# Reading a nanobody interface with a DUF4440 domain-containing protein

The target is a DUF4440 domain-containing protein, and the sequence here may be just one domain of it. The site in question spans helices near its N-terminus, together with neighbouring strands and loops, and mixes nonpolar surface with charged side chains.

Target sequence: MTHADDDVNEAIAGELALLDPAVRASRARFEPLLDSEFVEVGSSGRRYTYEDMVAWLPDHEGGSPDNSPDGGPRYEPSSIEGVVLAPGLVHLTYETDFDGRRARRSSLWRRRSEETGWRMYYHQGTPVPSGAE

Starting nanobody (VHH): QVQLVESGGGSVQAGGSLRLSCAASGVTSSIIELGWFRQAPGKQREFVAAIWTFSRPAYYADSVKGRFTITRDNAKNTMYLQMDSLKPEDTAVYYCNARVVTKNYRLDEYWGQGTQVTVSS

Structure prediction before any mutation:
Amino acid sequence: MTHADDDVNEAIAGELALLDPAVRASRARFEPLLDSEFVEVGSSGRRYTYEDMVAWLPDHEGGSPDNSPDGGPRYEPSSIEGVVLAPGLVHLTYETDFDGRRARRSSLWRRRSEETGWRMYYHQGTPVPSGAE
Amino acid sequence: QVQLVESGGGSVQAGGSLRLSCAASGVTSSIIELGWFRQAPGKQREFVAAIWTFSRPAYYADSVKGRFTITRDNAKNTMYLQMDSLKPEDTAVYYCNARVVTKNYRLDEYWGQGTQVTVSS
């Protein structure tokens, strides 16, 4: 396995973690996955920063895991591809299906140091209209 | 399939220490995160601490930061939770948890049976 394959696999693992509802509900778990300069652009065009994400979600003692059987919709990712654009910089592209709503997504993962590891620097999802390829 | 076995629980007075262990077996190469959760009587299970299997630092719930330390021995597929300066509020059943990546890019979870920690005042 090459160093580039390892970098992409680690970024994918982080992306999948951030799609997990239990991680997203827990500040302690999602905060270390976000770069301090993180930005996301939502489907409405709104911009959300690192500070917006951290301030918005209340601290729930690291969040409770979902102890129930899966009862609600989950993001279903597919077609994940990754490219090392530069040392410490990975670009991921993929699609999600969330309760029938499709989106094509792009994320940049950045590794500032071995101590911090890979963190999401940028994310944007674009809704896919019904019937589109 | 991943199996997780916790050990090291017990009773201690406030201010004391305990060290929990979680031994993982089975298809351990697909594990991307090992962690600890706890559940006190009448409460929901809550996150305590976790460590990614790749080069990230460990992370903790605010309520345990500075008191608990999670470490991993990759050679033995074993994770440890050192719990110092224990308080009665830490009394709970502690569960080991593993997150595993599947072929279809989902995360599956595996849980241990739990180990009781009791902190008396």

All structures and effects on binding described here come from computation, and none is measured. Numbering runs sequentially along each chain and follows no antibody scheme. Target residues are always identified as such, and all others belong to the binder, whose binding loops are CDR1, CDR2 and CDR3. Each step starts from the best design so far and is judged against it.

## Step 1: R99L and E109N

Q: What happens when CDR3 gives up two charges through R99L and E109N?

A: The pair is expected to enhance affinity and is carried forward. R99 forms a salt bridge with target D20 but also sits near the positive target R29. L99 only grazes target V23 and R29, while position 109 has no steady contact either way. In CDR2, W52 gains packing against target V23, and F54 against target G14 and L33. Relief of repulsion may let the binder settle closer, though neither substitution can be credited alone.

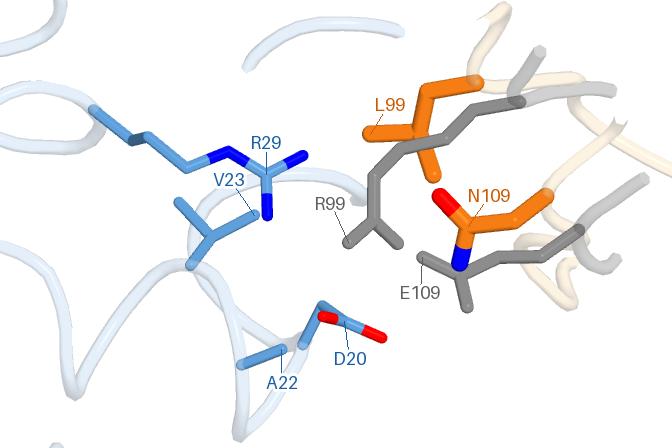
R99L and E109N, with old side chains in gray, new ones in orange, and target D20, A22, V23 and R29 in blue. These views use one predicted model apiece and draw its polar contacts as dashes; the description keeps to bonds found in a majority of the models.

## Step 2: E33L

Q: How does the design respond to E33L, which replaces an acid in CDR1 with a nonpolar side chain?

A: It is far less likely to bind, by the model, so E33 stays. The glutamate forms a salt bridge with target R29, and the leucine variant cannot be placed reliably on the target. This suggests that the charge pair helps anchor the binder.

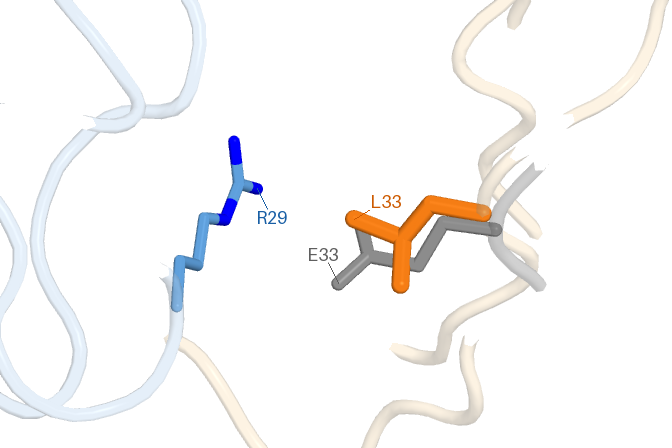
E33L beside target R29.

## Step 3: F54V and R106H

Q: What follows from shortening side chains in CDR2 and CDR3 with F54V and R106H?

A: The variant underperforms badly in silico and is dropped. F54 lies against target E10, A13, G14 and L33, with a backbone hydrogen bond to target W118, whereas V54 reaches only target E10. H106 packs against and hydrogen-bonds to target E76, replacing the arginine's salt bridge. Lost nonpolar coverage, lost charge pairing or both could be responsible.

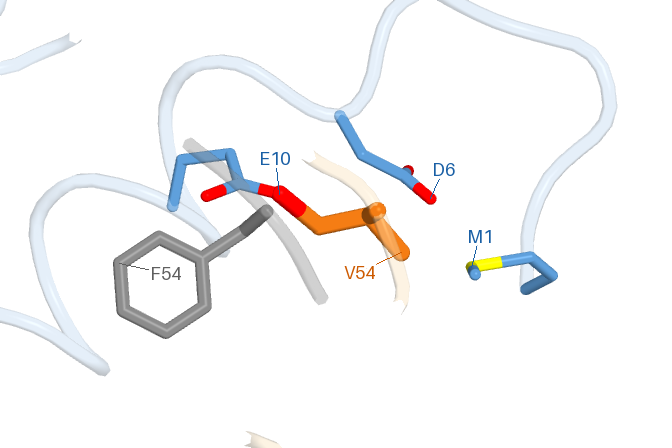
F54V, with the old binder overlaid on the new pose, near target M1, D6 and E10.

## Step 4: R56L and L107F

Q: What does the model make of R56L in CDR2 together with L107F in CDR3?

A: It predicts the combination to be severely damaging, and neither substitution is kept. Beforehand, R56 rests against target E115, and L107 against target L16 and D20. Afterwards there is no dependable pose to inspect. The ring might crowd its neighbours, or leucine might suit the acidic loop poorly, but the contacts cannot decide.

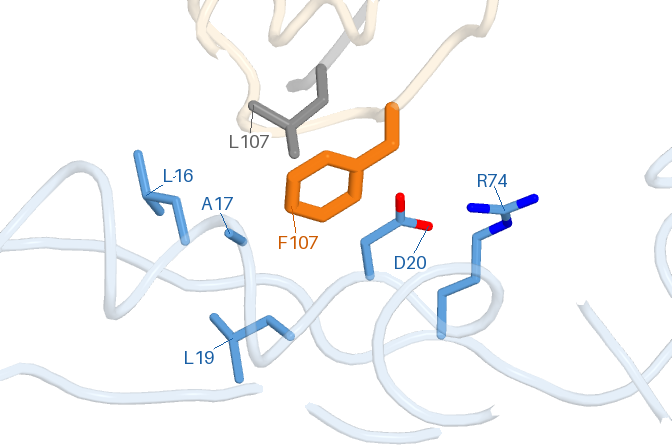
L107F among target L16, A17, L19, D20 and R74.

## Step 5: P57E

Q: What is the effect of exchanging a CDR2 proline for glutamate in P57E?

A: P57E is predicted to be advantageous and joins the best design so far. Proline only brushes target E115 and R119. Glutamate packs against target P32 and R119 and forms a salt bridge with the latter. Nearby, Y59 trades packing on target P32 for a hydrogen bond to target R29, and S55 loses its bond to the backbone of target T116. The new charge pair plausibly outweighs these losses.

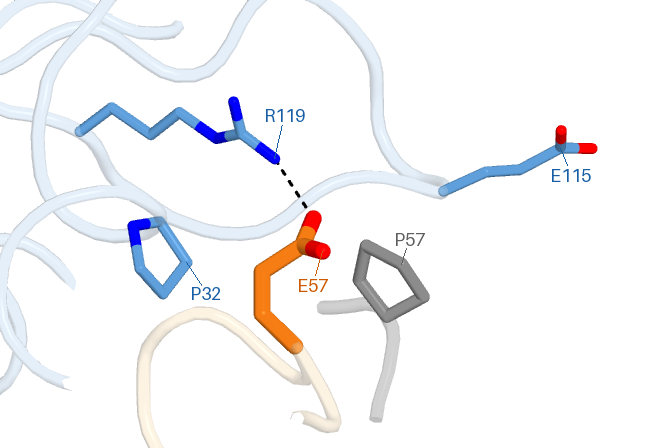
P57E with target P32, E115 and R119.

## Step 6: Y59H

Q: How does a smaller ring fare in CDR2, with Y59H?

A: Histidine outperforms tyrosine in silico and is retained. Y59 contacts target A28 and R29, hydrogen-bonding to the arginine, while H59 lies against target R29 and P32. E57 loses touch with target P32, but framework residue F47 gains packing on target A28 and R29. The smaller ring may give F47 room to approach this helix.

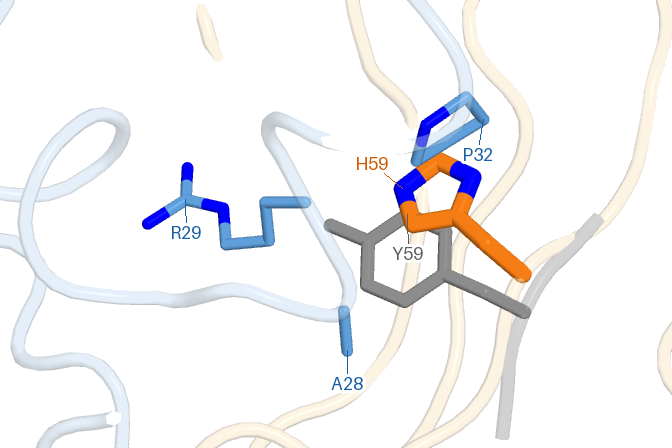
Y59H next to target A28, R29 and P32.

## Step 7: S55Y and R56I

Q: What comes of the adjacent CDR2 substitutions S55Y and R56I?

A: Predicted binding is about the same, so the pair is not adopted. S55 touches target G117, whereas Y55 also reaches target P32 and R119 and hydrogen-bonds to that arginine. I56 meets target E115, where R56 has no steady partner in this model. However, E57 loses its salt bridge with target R119, so gains and losses may cancel.

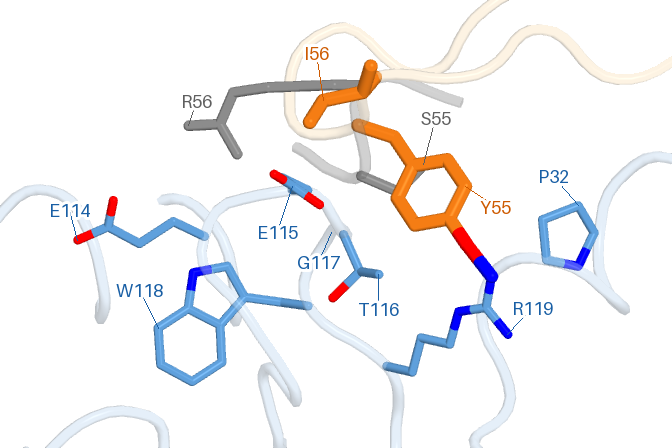
S55Y and R56I with target P32 and the target stretch from E114 to R119.

## Step 8: A58G and T102N

Q: How do A58G in CDR2 and T102N in CDR3 affect the design?

A: Together they make it more likely to bind, by the model, and both are kept. Neither position touches the target steadily before or after, so direct contacts do not explain the result. Elsewhere, F54 gains packing on target W118, and S55 leaves target G117 to hydrogen-bond with the backbone of target E115 and T116. Glycine's flexibility may let CDR2 adjust, but its effect cannot be separated from that of T102N.

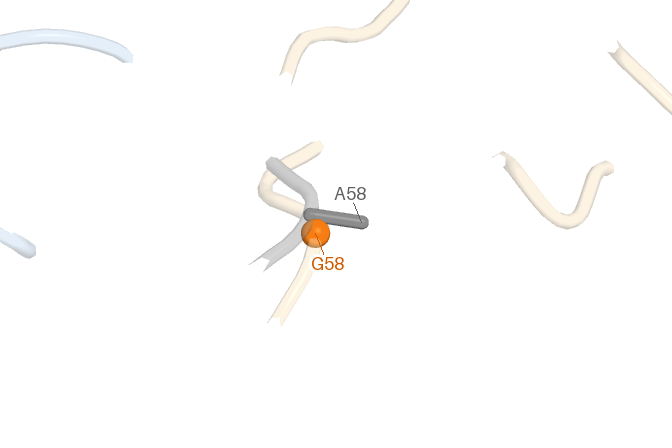
A58G, with no target residue near enough to be drawn.

## Step 9: R56T

Q: What happens when R56T puts a short, uncharged side chain into CDR2?

A: The substitution is predicted to be tolerated without benefit, and R56 remains. Threonine gives up the arginine's packing against target E114 and E115 but preserves the backbone-to-backbone hydrogen bond with target E115. S55 exchanges its hydrogen bonds for packing on target T116. The backbone at position 56 may matter more than its side chain.

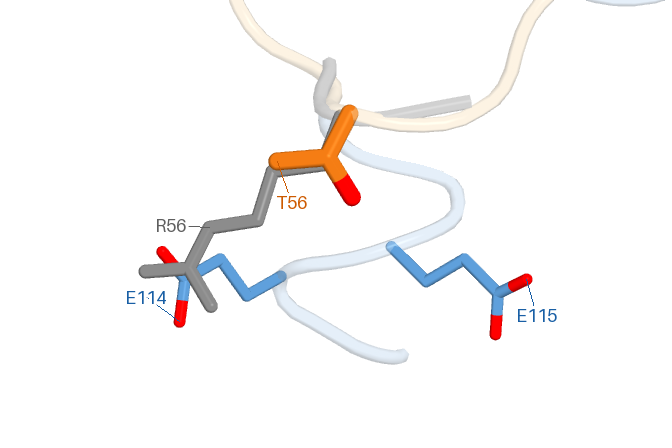
R56T alongside target E114 and E115.

## Step 10: N109D

Q: Does returning a negative charge to CDR3 through N109D make a difference?

A: Expected affinity hardly moves, and N109 stays. Asparagine just skims target N67, and aspartate has no lasting contact. Framework residue F37 loses its packing on target P65, apparently at little cost.

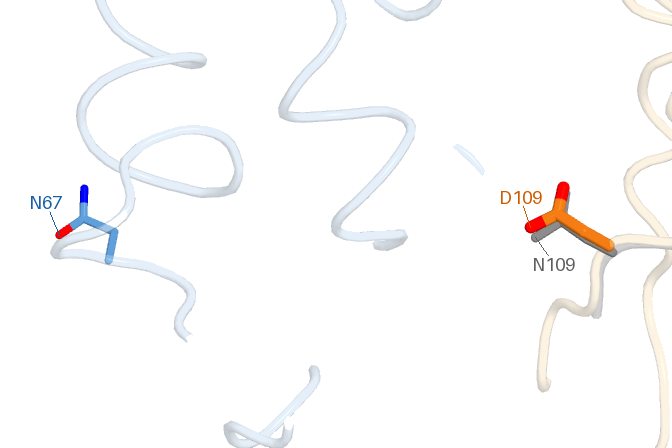
N109D near target N67.

## Step 11: W52Y

Q: How does tyrosine compare with tryptophan in the CDR2 substitution W52Y?

A: The two perform about equally in silico, leaving W52 in place. Tryptophan covers target A17, V23, R29 and L33 and hydrogen-bonds to the backbone of target R29. Tyrosine keeps that bond and the contact with target L33, while I32 picks up target A17. An aromatic ring with a hydrogen-bond donor seems sufficient here.

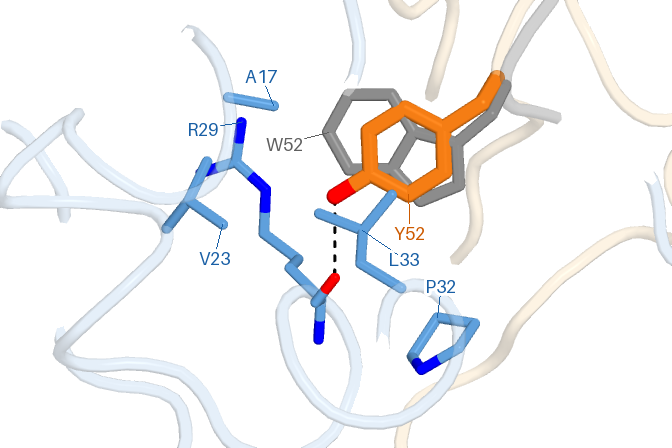
W52Y amid target A17, V23, R29, P32 and L33.

## Step 12: S55I

Q: What results when S55I replaces a small polar residue in CDR2 with a branched nonpolar one?

A: The model finds the exchange neutral, and it is not taken up. Serine's hydrogen bonds to the backbone of target E115 and T116 give way to isoleucine's packing against target T116 and G117. One kind of contact probably compensates for the other.

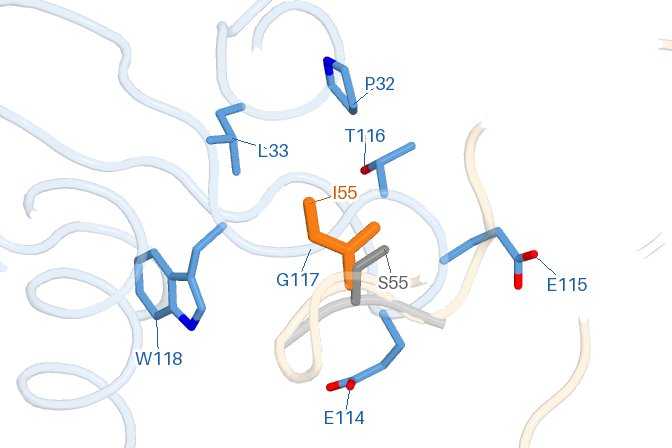
S55I with target P32, L33 and the target loop from E114 to W118.

## Step 13: E33R and F54L

Q: Where does a charge reversal in CDR1, E33R, lead when paired with F54L in CDR2?

A: The pair is expected to reduce affinity sharply and is discarded. The salt bridge from E33 to target R29 disappears, and R33 finds no steady partner. Of the target residues under F54 (E10, A13, G14, L33 and W118), L54 retains only target L33. The binder shifts, and F47 leaves target A28 and R29. Charge repulsion and loss of the ring are both plausible causes, echoing steps 2 and 3.

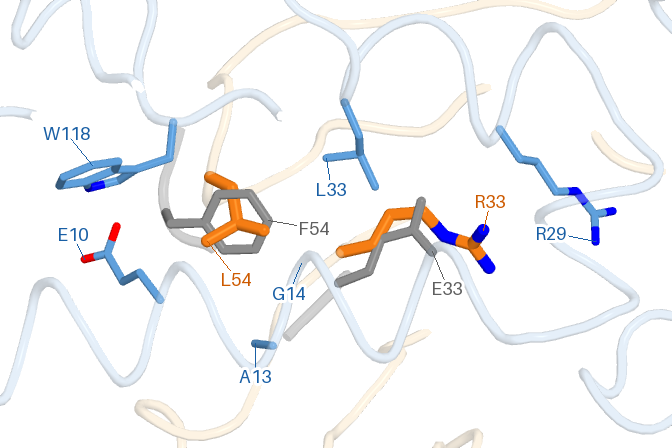
F54L and E33R with target E10, A13, G14, R29, L33 and W118.

## Step 14: E33F and V101I

Q: What about an aromatic ring in CDR1, E33F, combined with V101I in CDR3?

A: This variant underperforms in silico, so the best design so far stands. F33 leans on target R29 without the glutamate's salt bridge, and I101 adds target A13 to the valine's contact with target L16. N97 gains a hydrogen bond to target R29, but F47 and H59 both lose their packing there. The added contacts seem not to replace the charge pair, although V101I may share responsibility.

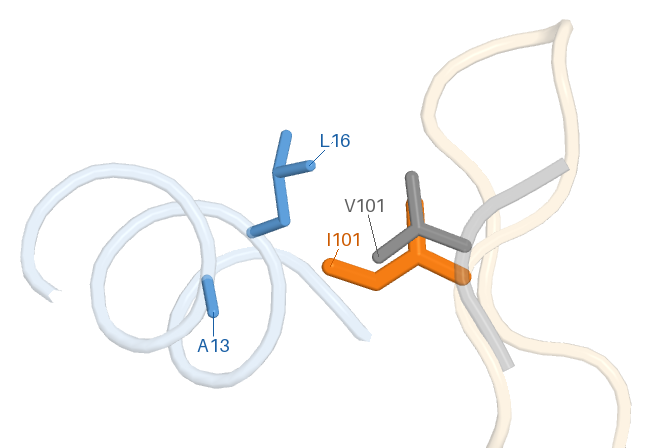
V101I beside target A13 and L16.

## Step 15: H59R and Y105L

Q: How does the binder fare with H59R in CDR2 and Y105L in CDR3?

A: By the model it becomes much less likely to bind, and both substitutions are left behind. R59 keeps the histidine's contact with target P32 but loses target R29, as does F47. L105 keeps the tyrosine's contacts with target L16 and P77 but misses target I80, and L107 slips from target L16 to A17. A positive charge may be unwelcome near target R29, or leucine may lack the necessary reach.

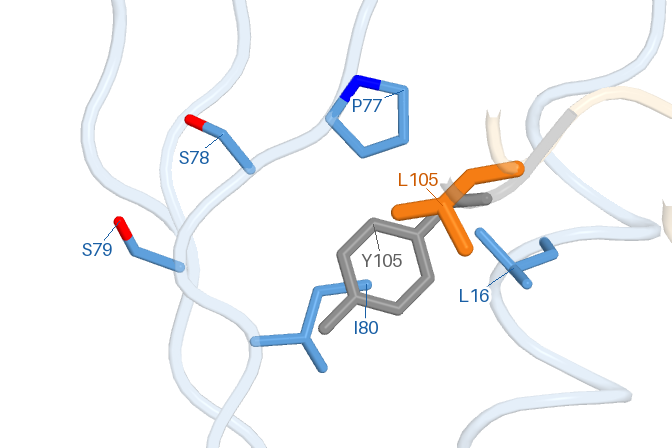
Y105L with target L16, P77, S78, S79 and I80.

## Step 16: R56K

Q: What changes when R56K swaps one positive CDR2 side chain for another?

A: Predicted affinity is essentially unchanged, so R56 is retained. Lysine preserves the packing on target E114 and E115 and the backbone bond to the latter, and adds a salt bridge with target E114. A charge pair on a loop may gain little over interacting with water.

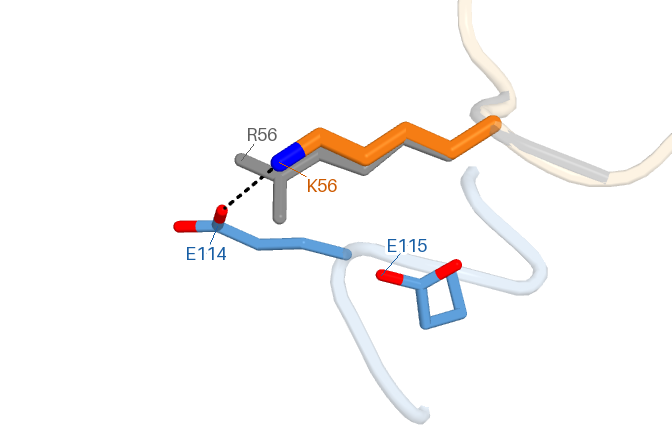
R56K next to target E114 and E115.

## Step 17: I32L and R56K

Q: And if R56K is accompanied by I32L in CDR1?

A: The combination is predicted to be tolerated but no better, and is set aside. K56 again adds a salt bridge with target E114. L32 reaches target A17 as well as the isoleucine's partner, target A13, and L107 also gains target A17. Meanwhile F54 loses target A13 and V101 loses target L16, so the packing appears merely redistributed.

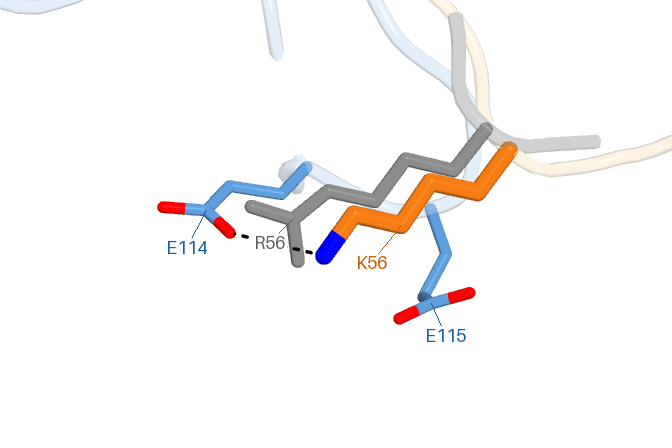
R56K, here made together with I32L, beside target E114 and E115.

## Step 18: S55D and N109R

Q: What do two new charges, S55D in CDR2 and N109R in CDR3, bring?

A: They are expected to reduce affinity greatly, and neither is kept. D55 trades serine's hydrogen bonds to the target backbone for contact with target G117 and a salt bridge with target R119. Where N109 only skims target N67, R109 pairs with target D20 but lies close to target R29, much as R99 does in the starting design. W52 loses its bond to the backbone of target R29, F54 leaves target W118, and R56 leaves target E114. The new salt bridges apparently cannot repay this disruption.

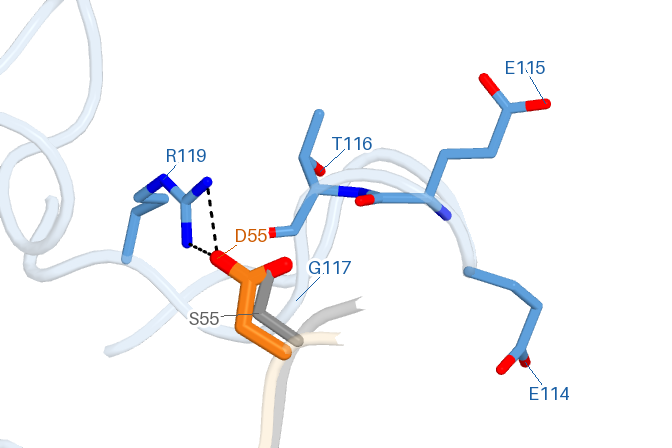
S55D with target E114, E115, T116, G117 and R119.

## The resulting design

The best design overall is the one from step 8, carrying P57E, A58G, Y59H, R99L, T102N and E109N. It far outperforms the starting nanobody in silico, and its interface is predicted with confidence.

Final nanobody: QVQLVESGGGSVQAGGSLRLSCAASGVTSSIIELGWFRQAPGKQREFVAAIWTFSREGHYADSVKGRFTITRDNAKNTMYLQMDSLKPEDTAVYYCNALVVNKNYRLDNYWGQGTQVTVSS

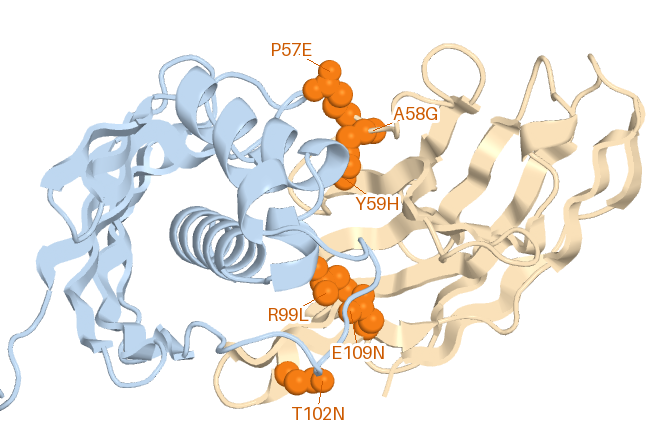
The whole final complex, with the target in pale blue, the binder in pale orange and the side chains that differ from the start as orange spheres.

## What this target wants from a binder

The predictions favor an interface organised around target R29, with glutamate at binder position 33 to pair with it and F47, W52 and H59 packed around it. Position 52 accepts tryptophan or tyrosine, while position 59 does better with the compact histidine than with tyrosine. Another glutamate, at 57, suits target R119.

They also favor keeping nonpolar coverage: F54 across the target's helices and W118, and V101, Y105 and L107 around target L16. R106 supplies a positive partner for target E76. Support for these choices is less direct, since each position changes only alongside another. Positions 55 and 56 allow more variety, and 109 accepts asparagine or aspartate. L99, G58 and N102 belong to favorable pairs despite making little or no contact.

The predictions disfavor removing the acid at 33, and disfavor combinations that shrink the rings at 54 or 105 or bring positive charge near target R29. An added salt bridge does not guarantee higher predicted affinity, particularly when existing packing and hydrogen bonds are lost along the way.